# Substitutions in a nanobody designed against a Balneolaceae taurine dioxygenase

Target, taurine dioxygenase from Balneolaceae (possibly a single domain): MEPNNPLIERQLIVDLLYGDENYMKEFAEASVDSFTEFQQHFKEALIKNDEIKLRNAGHKIKPVAQMMNLYHIVEMYEKSKDLIGTNNRDEIKQLIREMDTYCGKLLVELKEFI

Starting binder, a nanobody (VHH): QVQLQESGGGLVQAGDSLRLSCAASGRGIALYSMGWFRQAPGKEREFVAASSIKTIYADSVKGRFTISRNNAKNTVYLQMNSLKPEDTAVYYCVAKSLFRGGFTPNPDDEYYWGQGTQVTVSS

Co-folded model of the target and the binder:
Amino acid sequence: MEPNNPLIERQLIVDLLYGDENYMKEFAEASVDSFTEFQQHFKEALIKNDEIKLRNAGHKIKPVAQMMNLYHIVEMYEKSKDLIGTNNRDEIKQLIREMDTYCGKLLVELKEFI
Amino acid sequence: QVQLQESGGGLVQAGDSLRLSCAASGRGIALYSMGWFRQAPGKEREFVAASSIKTIYADSVKGRFTISRNNAKNTVYLQMNSLKPEDTAVYYCVAKSLFRGGFTPNPDDEYYWGQGTQVTVSS
Repeated sequence: MEPNNPLIERQLIVDLLYGDENYMKEFAEASVDSFTEFQQHFKEALIKNDEIKLRNAGHKIKPVAQMMNLYHIVEMYEKSKDLIGTNNRDEIKQLIREMDTYCGKLLVELKEFI
Repeated sequence: QVQLQESGGGLVQAGDSLRLSCAASGRGIALYSMGWFRQAPGKEREFVAASSIKTIYADSVKGRFTISRNNAKNTVYLQMNSLKPEDTAVYYCVAKSLFRGGFTPNPDDEYYWGQGTQVTVSS
């Protein structure tokens, strides 16, 4: 993660929301909630080998992630489907850490939108 | 809460075209999947078309109907070409927040619904 390259393309979101402060606040609040939930469910699913929980989390987050051009979070989710239920415990732990780092940065950026 | 109002329905002949509009208020539609369901007399509501991350059509309307949207005008459209008597129905505009998951053809999903507009296609 590069500290000088934000994950969120702010102008993309501003353009979609017409620069409207109320829409931008609603977007930021809903996004914080959604990505916080995704981060938790992604981690729990991988720890518990819960494929249904993992797929439900991915299904829920992918529309908003794709709208925001957050391709890396989608890529990490897709990688997790290949790893869940395997004996690759170190790879699963590394993926969880990568996702936590990514979501941590993303949530800071979203909260600064408010 | 997003509120939806359809317009543009009417009585037409088979083979005609008709364009439905759905005006949204209360919220901007940029963060919503938008779509259309229809209900013929005595039948269940059925999926017609959706404008989400990608565009989805029911098989029965594919190639004849086109959904489009103008987020700046907060409006969704359904262009209906080559209309058939079996297209006769009340057409409902629907909205689902992108934060509530993907759009599904299930009418019992978490949709906001318009009041509906009647389309009648005579033979």

The site is mostly helical. One side comprises the target's Leu16, Leu17, Tyr23, Glu26 and the loop residue Tyr18. The other runs from His59 to Met67, and nonpolar residues such as Phe27, Ala30 and Val64 offer surfaces for packing. The nanobody, numbered sequentially rather than by an antibody scheme, engages the site with all three CDR loops and part of its framework. Every structure and outcome described here is computed, and none is measured.

## Arg27Ile and Gly102His

Relative to the starting design, Arg27Ile with Gly102His is disfavored by the calculation. The binder's Arg27, in CDR1, forms a salt bridge with target Glu26 that isoleucine cannot make, while Gly102, in CDR3, only grazes target His59 and Pro63. The variant cannot be placed reliably, and either substitution may be responsible.

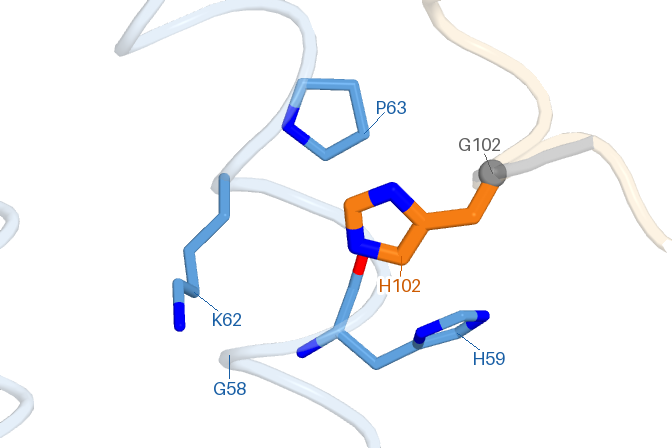
Gly102His overlaid on the earlier pose near target His59, Lys62 and Pro63, with the old residue gray, the new one orange and target residues blue. Each close-up shows one of several predicted models, with close polar atoms joined by dashes; the text counts only contacts that most of the models share.

## Phe99Leu

Phe99Leu gives a predicted loss against the starting design. The CDR3 phenylalanine rests against target Ala30, Ser31 and Val64, and with leucine no dependable binding mode emerges. These small target side chains may need a broad, flat ring to cover them.

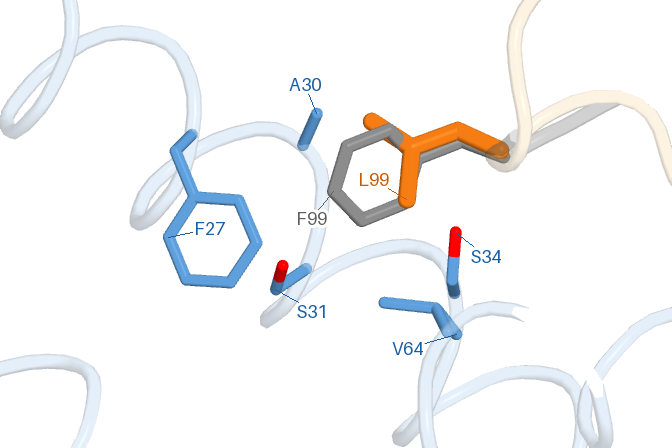
Phe99Leu beside target Phe27, Ala30, Ser31, Ser34 and Val64.

## Leu98Ile

With Leu98Ile, the modelled interface improves. The binder's Leu98, in CDR3, merely brushes target Lys60, Pro63, Val64 and Met67, whereas isoleucine packs against Val64 and Met67. The isomers are equal in size, so branching closer to the backbone probably suits the shape of this nonpolar patch. This variant becomes the current lead.

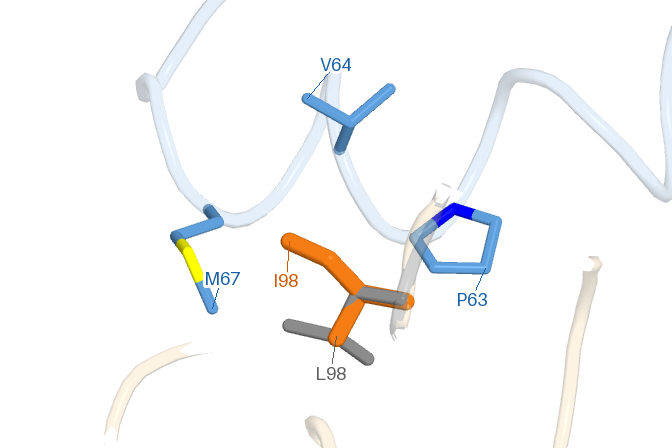
Leu98Ile beside target Pro63, Val64 and Met67.

## Leu31Thr and Ile53Tyr

The calculation disfavors Leu31Thr combined with Ile53Tyr. In the current lead, Leu31 of CDR1 lies against target Leu17, Tyr23 and Phe27, and Ile53 of CDR2 against target Pro63 and Met67. The variant's position is uncertain. Threonine may offer too little nonpolar surface, or tyrosine too much bulk, but the two effects cannot be separated.

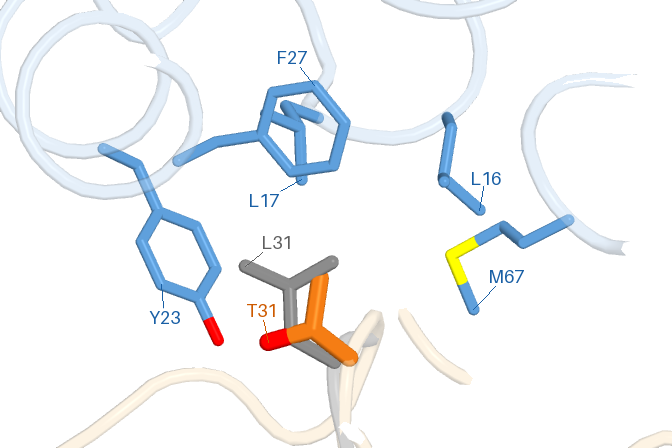
Leu31Thr overlaid on the earlier pose, with target Leu16, Leu17, Tyr23, Phe27 and Met67.

## Gly102Glu

Gly102Glu brings a large predicted gain. Where glycine makes only glancing contact, glutamate packs against target His59, Lys62 and Pro63, forms a salt bridge with Lys62 and shares a backbone-to-backbone hydrogen bond with His59. Its methylene groups and terminal carboxylate plausibly suit a surface that is both nonpolar and positively charged.

Elsewhere, the binder's Ile98 gains packing on target Pro63, and framework Asn71 loses packing on target Tyr18. The current lead now carries Ile98 and Glu102.

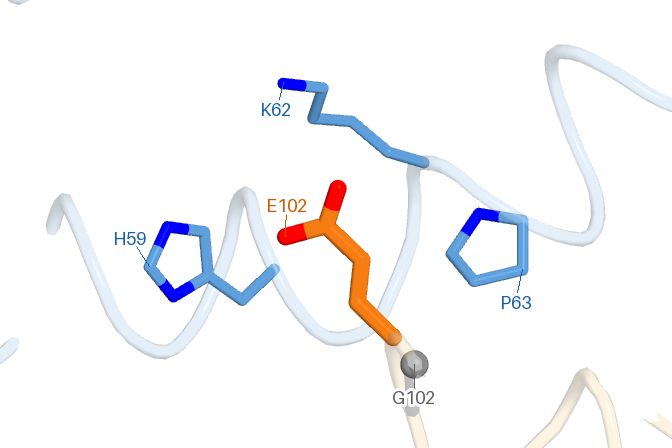
Gly102Glu beside target His59, Lys62 and Pro63.

## Ile53His and Glu102His

On introducing Ile53His and Glu102His, the modelled interface deteriorates sharply. The current lead's Ile53 contacts target Gln66 and Met67, but histidine retains only Gln66. The binder's His102 still rests on target His59 and Pro63, without the backbone hydrogen bond or any contact with Lys62. Removing the negative charge is a plausible cause, although both positions lose contacts.

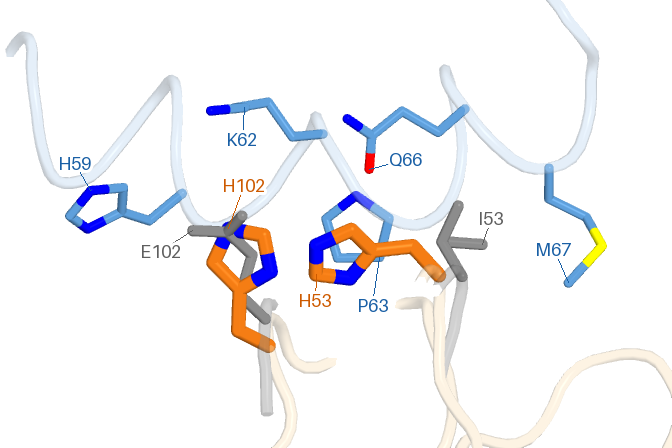
Ile53His and Glu102His among target His59, Lys62, Pro63, Gln66 and Met67.

## Leu31Phe

Leu31Phe is disfavored by the calculation. The current lead's leucine reaches target Leu16, Leu17, Tyr23 and Phe27, and phenylalanine keeps all but Leu16. A larger hydrophobic group thus finds no new partners, suggesting that this cluster accommodates a branched chain more readily than a rigid ring.

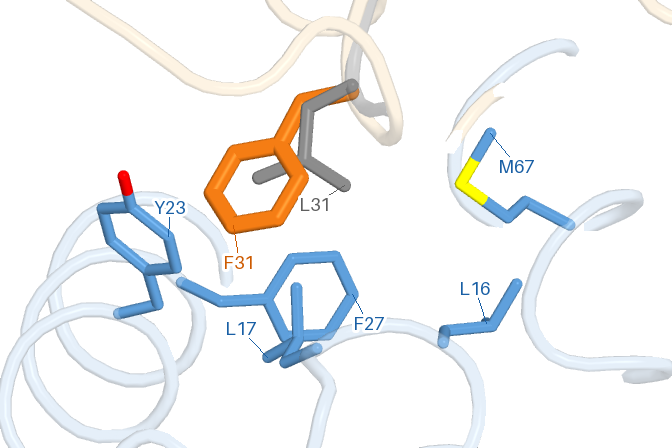
Leu31Phe beside target Leu16, Leu17, Tyr23, Phe27 and Met67.

## Arg27Met and Glu102Gly

A large predicted loss follows Arg27Met with Glu102Gly. Methionine gives up the salt bridge to target Glu26 and only skims target Tyr23, while glycine returns to marginal contact with target His59 and Pro63. The binder's Leu31 also loses packing on target Tyr23, and Ile98 on target Pro63. Undoing Gly102Glu could explain much of the decline, so the cost of replacing arginine remains unknown.

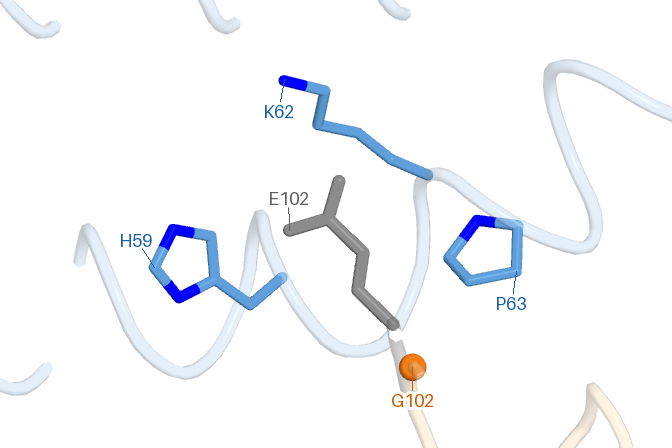
Glu102Gly beside target His59, Lys62 and Pro63.

## Ile53Arg

Ile53Arg is strongly disfavored by the calculation. Isoleucine sits against target Gln66 and Met67, whereas the arginine variant has no well-defined placement. A long, positively charged side chain may be crowded here, or repelled by the target's nearby Lys62.

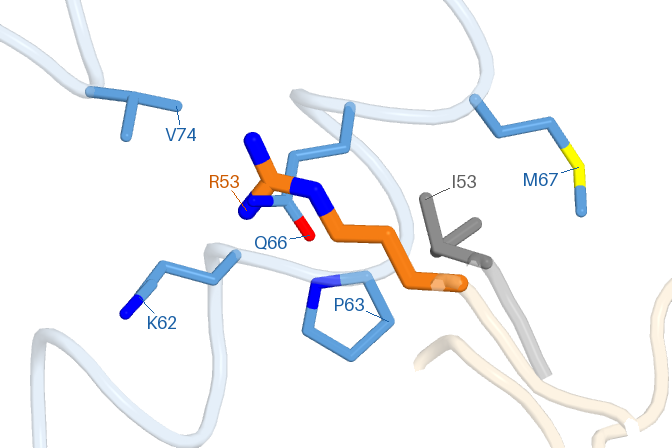
Ile53Arg overlaid on the earlier pose, with target Lys62, Pro63, Gln66, Met67 and Val74.

## Ile53Leu and Phe99Met

Together, Ile53Leu and Phe99Met produce a large predicted loss. In the current lead, Ile53 meets target Gln66 and Met67, and Phe99 spans target Phe27, Ala30, Ser31 and Val64. Both replacements are hydrophobic, yet the complex is no longer modelled with confidence. Shape therefore seems to matter at one or both positions.

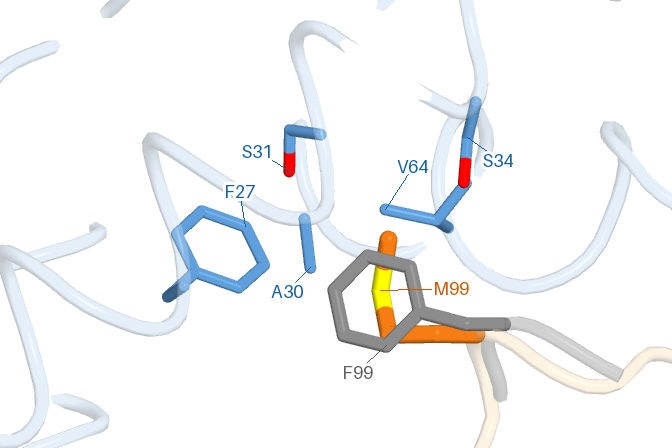
Phe99Met beside target Phe27, Ala30, Ser31, Ser34 and Val64.

## Phe99Arg and Gly101His

With Phe99Arg and Gly101His, the modelled interface deteriorates markedly. Arginine puts a charge where the binder's ring covers a largely nonpolar patch. Histidine adds bulk at Gly101, a CDR3 residue in faint contact with target His59, Lys60 and Pro63. No reliable arrangement results, and neither substitution can be singled out.

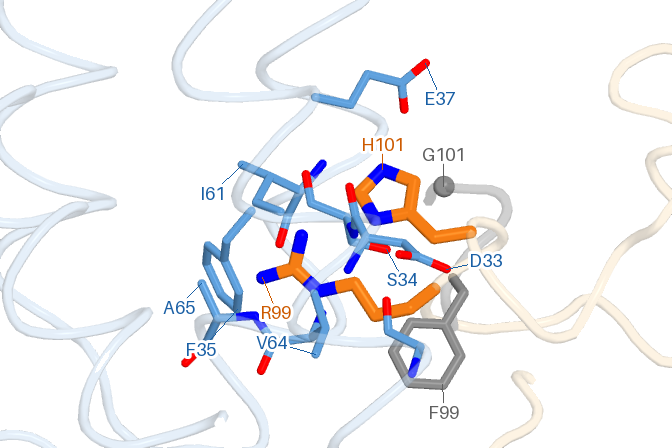
Phe99Arg and Gly101His overlaid on the earlier pose, with target residues including Ala30, Asp33, Ser34, Glu37 and Val64.

## Arg27Met and Gly101Trp

The calculation strongly disfavors Arg27Met paired with Gly101Trp. Methionine removes the charge that pairs with target Glu26, and tryptophan introduces a large ring system where glycine lies close to target His59, Lys60 and Pro63. Lost charge pairing and crowding are both possible causes, but the variant's placement is too uncertain to decide.

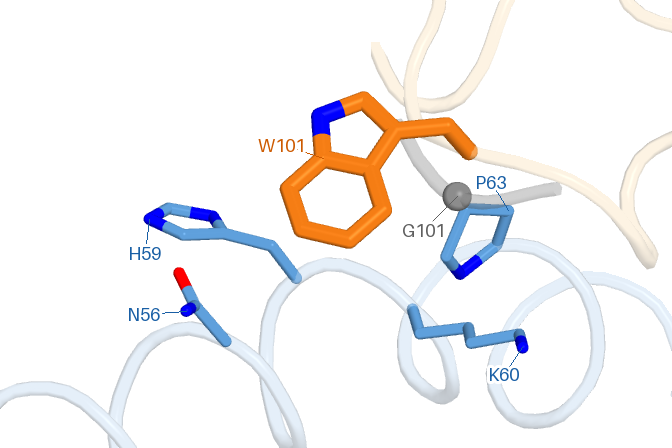
Gly101Trp beside target Asn56, His59, Lys60 and Pro63.

## Gly101Pro

Gly101Pro leads to a large predicted loss. Although the glycine contributes little contact with target His59, Lys60 and Pro63, replacing it alone leaves the binder without a credible placement. Together with the histidine and tryptophan variants, this suggests that CDR3 needs glycine's small size or backbone freedom between Phe99 and Glu102.

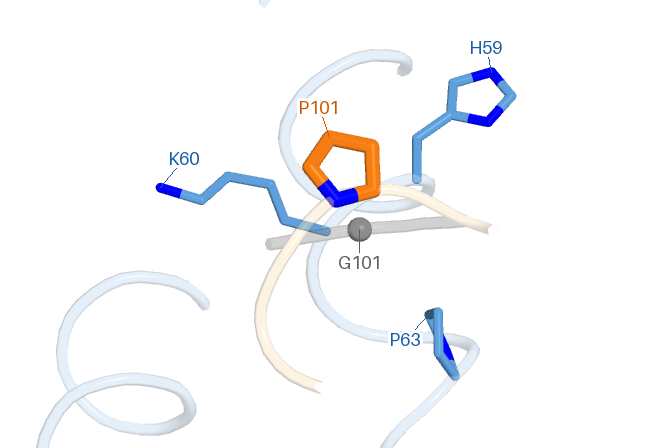
Gly101Pro beside target His59, Lys60 and Pro63.

## Ile98Ala

With Ile98Ala, the modelled interface deteriorates substantially. Alanine contacts the same target residues as isoleucine, namely Pro63, Val64 and Met67, so the identity of its partners does not explain the result. It presumably fills the space less completely.

The surroundings also shift. The binder's Ile53 exchanges target Met67 for Lys62, Arg27 gains packing on target Tyr23, and framework Ala72 loses a backbone hydrogen bond to target Tyr18.

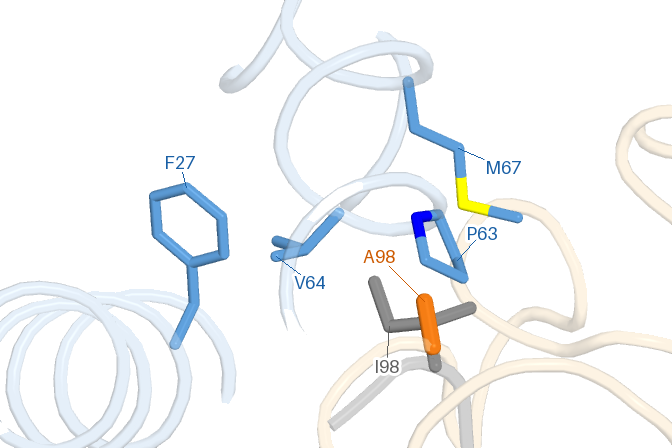
Ile98Ala beside target Phe27, Pro63, Val64 and Met67.

## Gly28Pro and Ile53Thr

Gly28Pro with Ile53Thr is favored by the calculation. In CDR1, proline replaces glycine's backbone hydrogen bond to target Tyr23 with packing on target Leu17, Tyr18 and Tyr23. Threonine keeps contact with target Gln66 and trades Met67 for Lys62 and Pro63. Proline may stiffen the loop against the tyrosines, and a small polar residue may suit the lysine and glutamine, but neither can be credited alone.

The binder's Gly26 now makes a backbone hydrogen bond to target Tyr23. At target Tyr18, hydrogen bonds from framework Asn74 and the Asn71 backbone replace the one from Ala72. Binder Leu31 loses packing on target Tyr23 and Phe27. Both substitutions join the current lead.

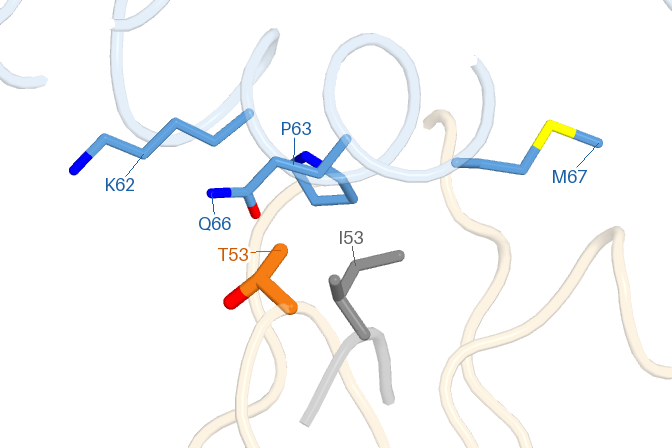
Ile53Thr beside target Lys62, Pro63, Gln66 and Met67.

## Phe99Leu with Pro28 and Thr53 present

In this background, Phe99Leu gives a large predicted loss. Leucine retains target Ala30 and Val64 but not Phe27 or Ser31, again suggesting that the ring's breadth matters. The binder's Pro28 loses packing on target Leu17, and Thr53 and Glu102 both lose packing on target Lys62. New packing of binder Leu31 on target Phe27 and a regained salt bridge from Glu102 to Lys62 do not compensate. The current lead keeps Phe99.

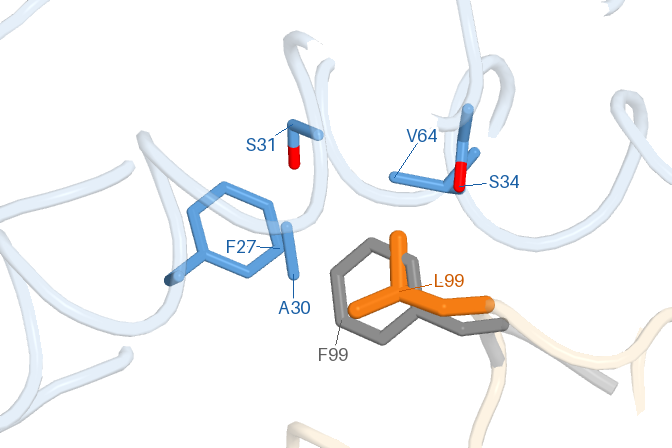
Phe99Leu beside target Phe27, Ala30, Ser31, Ser34 and Val64.

## The final design

The best design carries Gly28Pro, Ile53Thr, Leu98Ile and Gly102Glu. It shows a large predicted gain over the start, and its interface is modelled with confidence.

Final sequence: QVQLQESGGGLVQAGDSLRLSCAASGRPIALYSMGWFRQAPGKEREFVAASSTKTIYADSVKGRFTISRNNAKNTVYLQMNSLKPEDTAVYYCVAKSIFRGEFTPNPDDEYYWGQGTQVTVSS

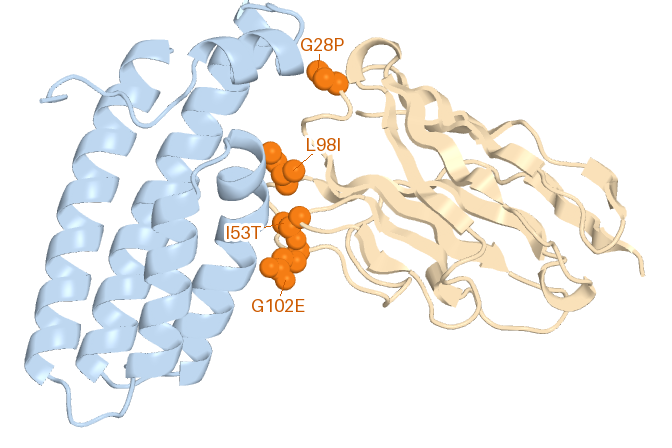
The whole final complex, with the target pale blue, the binder pale orange and side chains that differ from the start as orange spheres.

## What the predictions favor for this target

The clearest preferences lie in CDR3. The predictions favor isoleucine at binder position 98 against target Pro63, Val64 and Met67, and phenylalanine at 99 across target Phe27, Ala30, Ser31 and Val64. They also favor glycine at 101 and glutamate at 102. In the final model, that glutamate hydrogen-bonds to target His59 and packs on His59, Lys62 and Pro63. Its salt bridge appears only in some models, so charge is probably just part of its value.

In CDR1, leucine is preferred at 31, beside target Leu17. Arg27 retains its salt bridge to target Glu26, although it is never replaced on its own. Proline at 28, against the target's tyrosines, and a small threonine at 53 in CDR2 are favored as a pair. Framework Asn71 and Asn74 add hydrogen bonds to target Tyr18.

On the evidence of single substitutions, the binder should avoid alanine or leucine at 98, leucine at 99, proline at 101, phenylalanine at 31 and arginine at 53. Bulky residues at 53 or 101 and histidine at 102 also accompany predicted losses, though only alongside other substitutions. Across the site, the predictions favor a close match of side-chain shape over added hydrophobic bulk.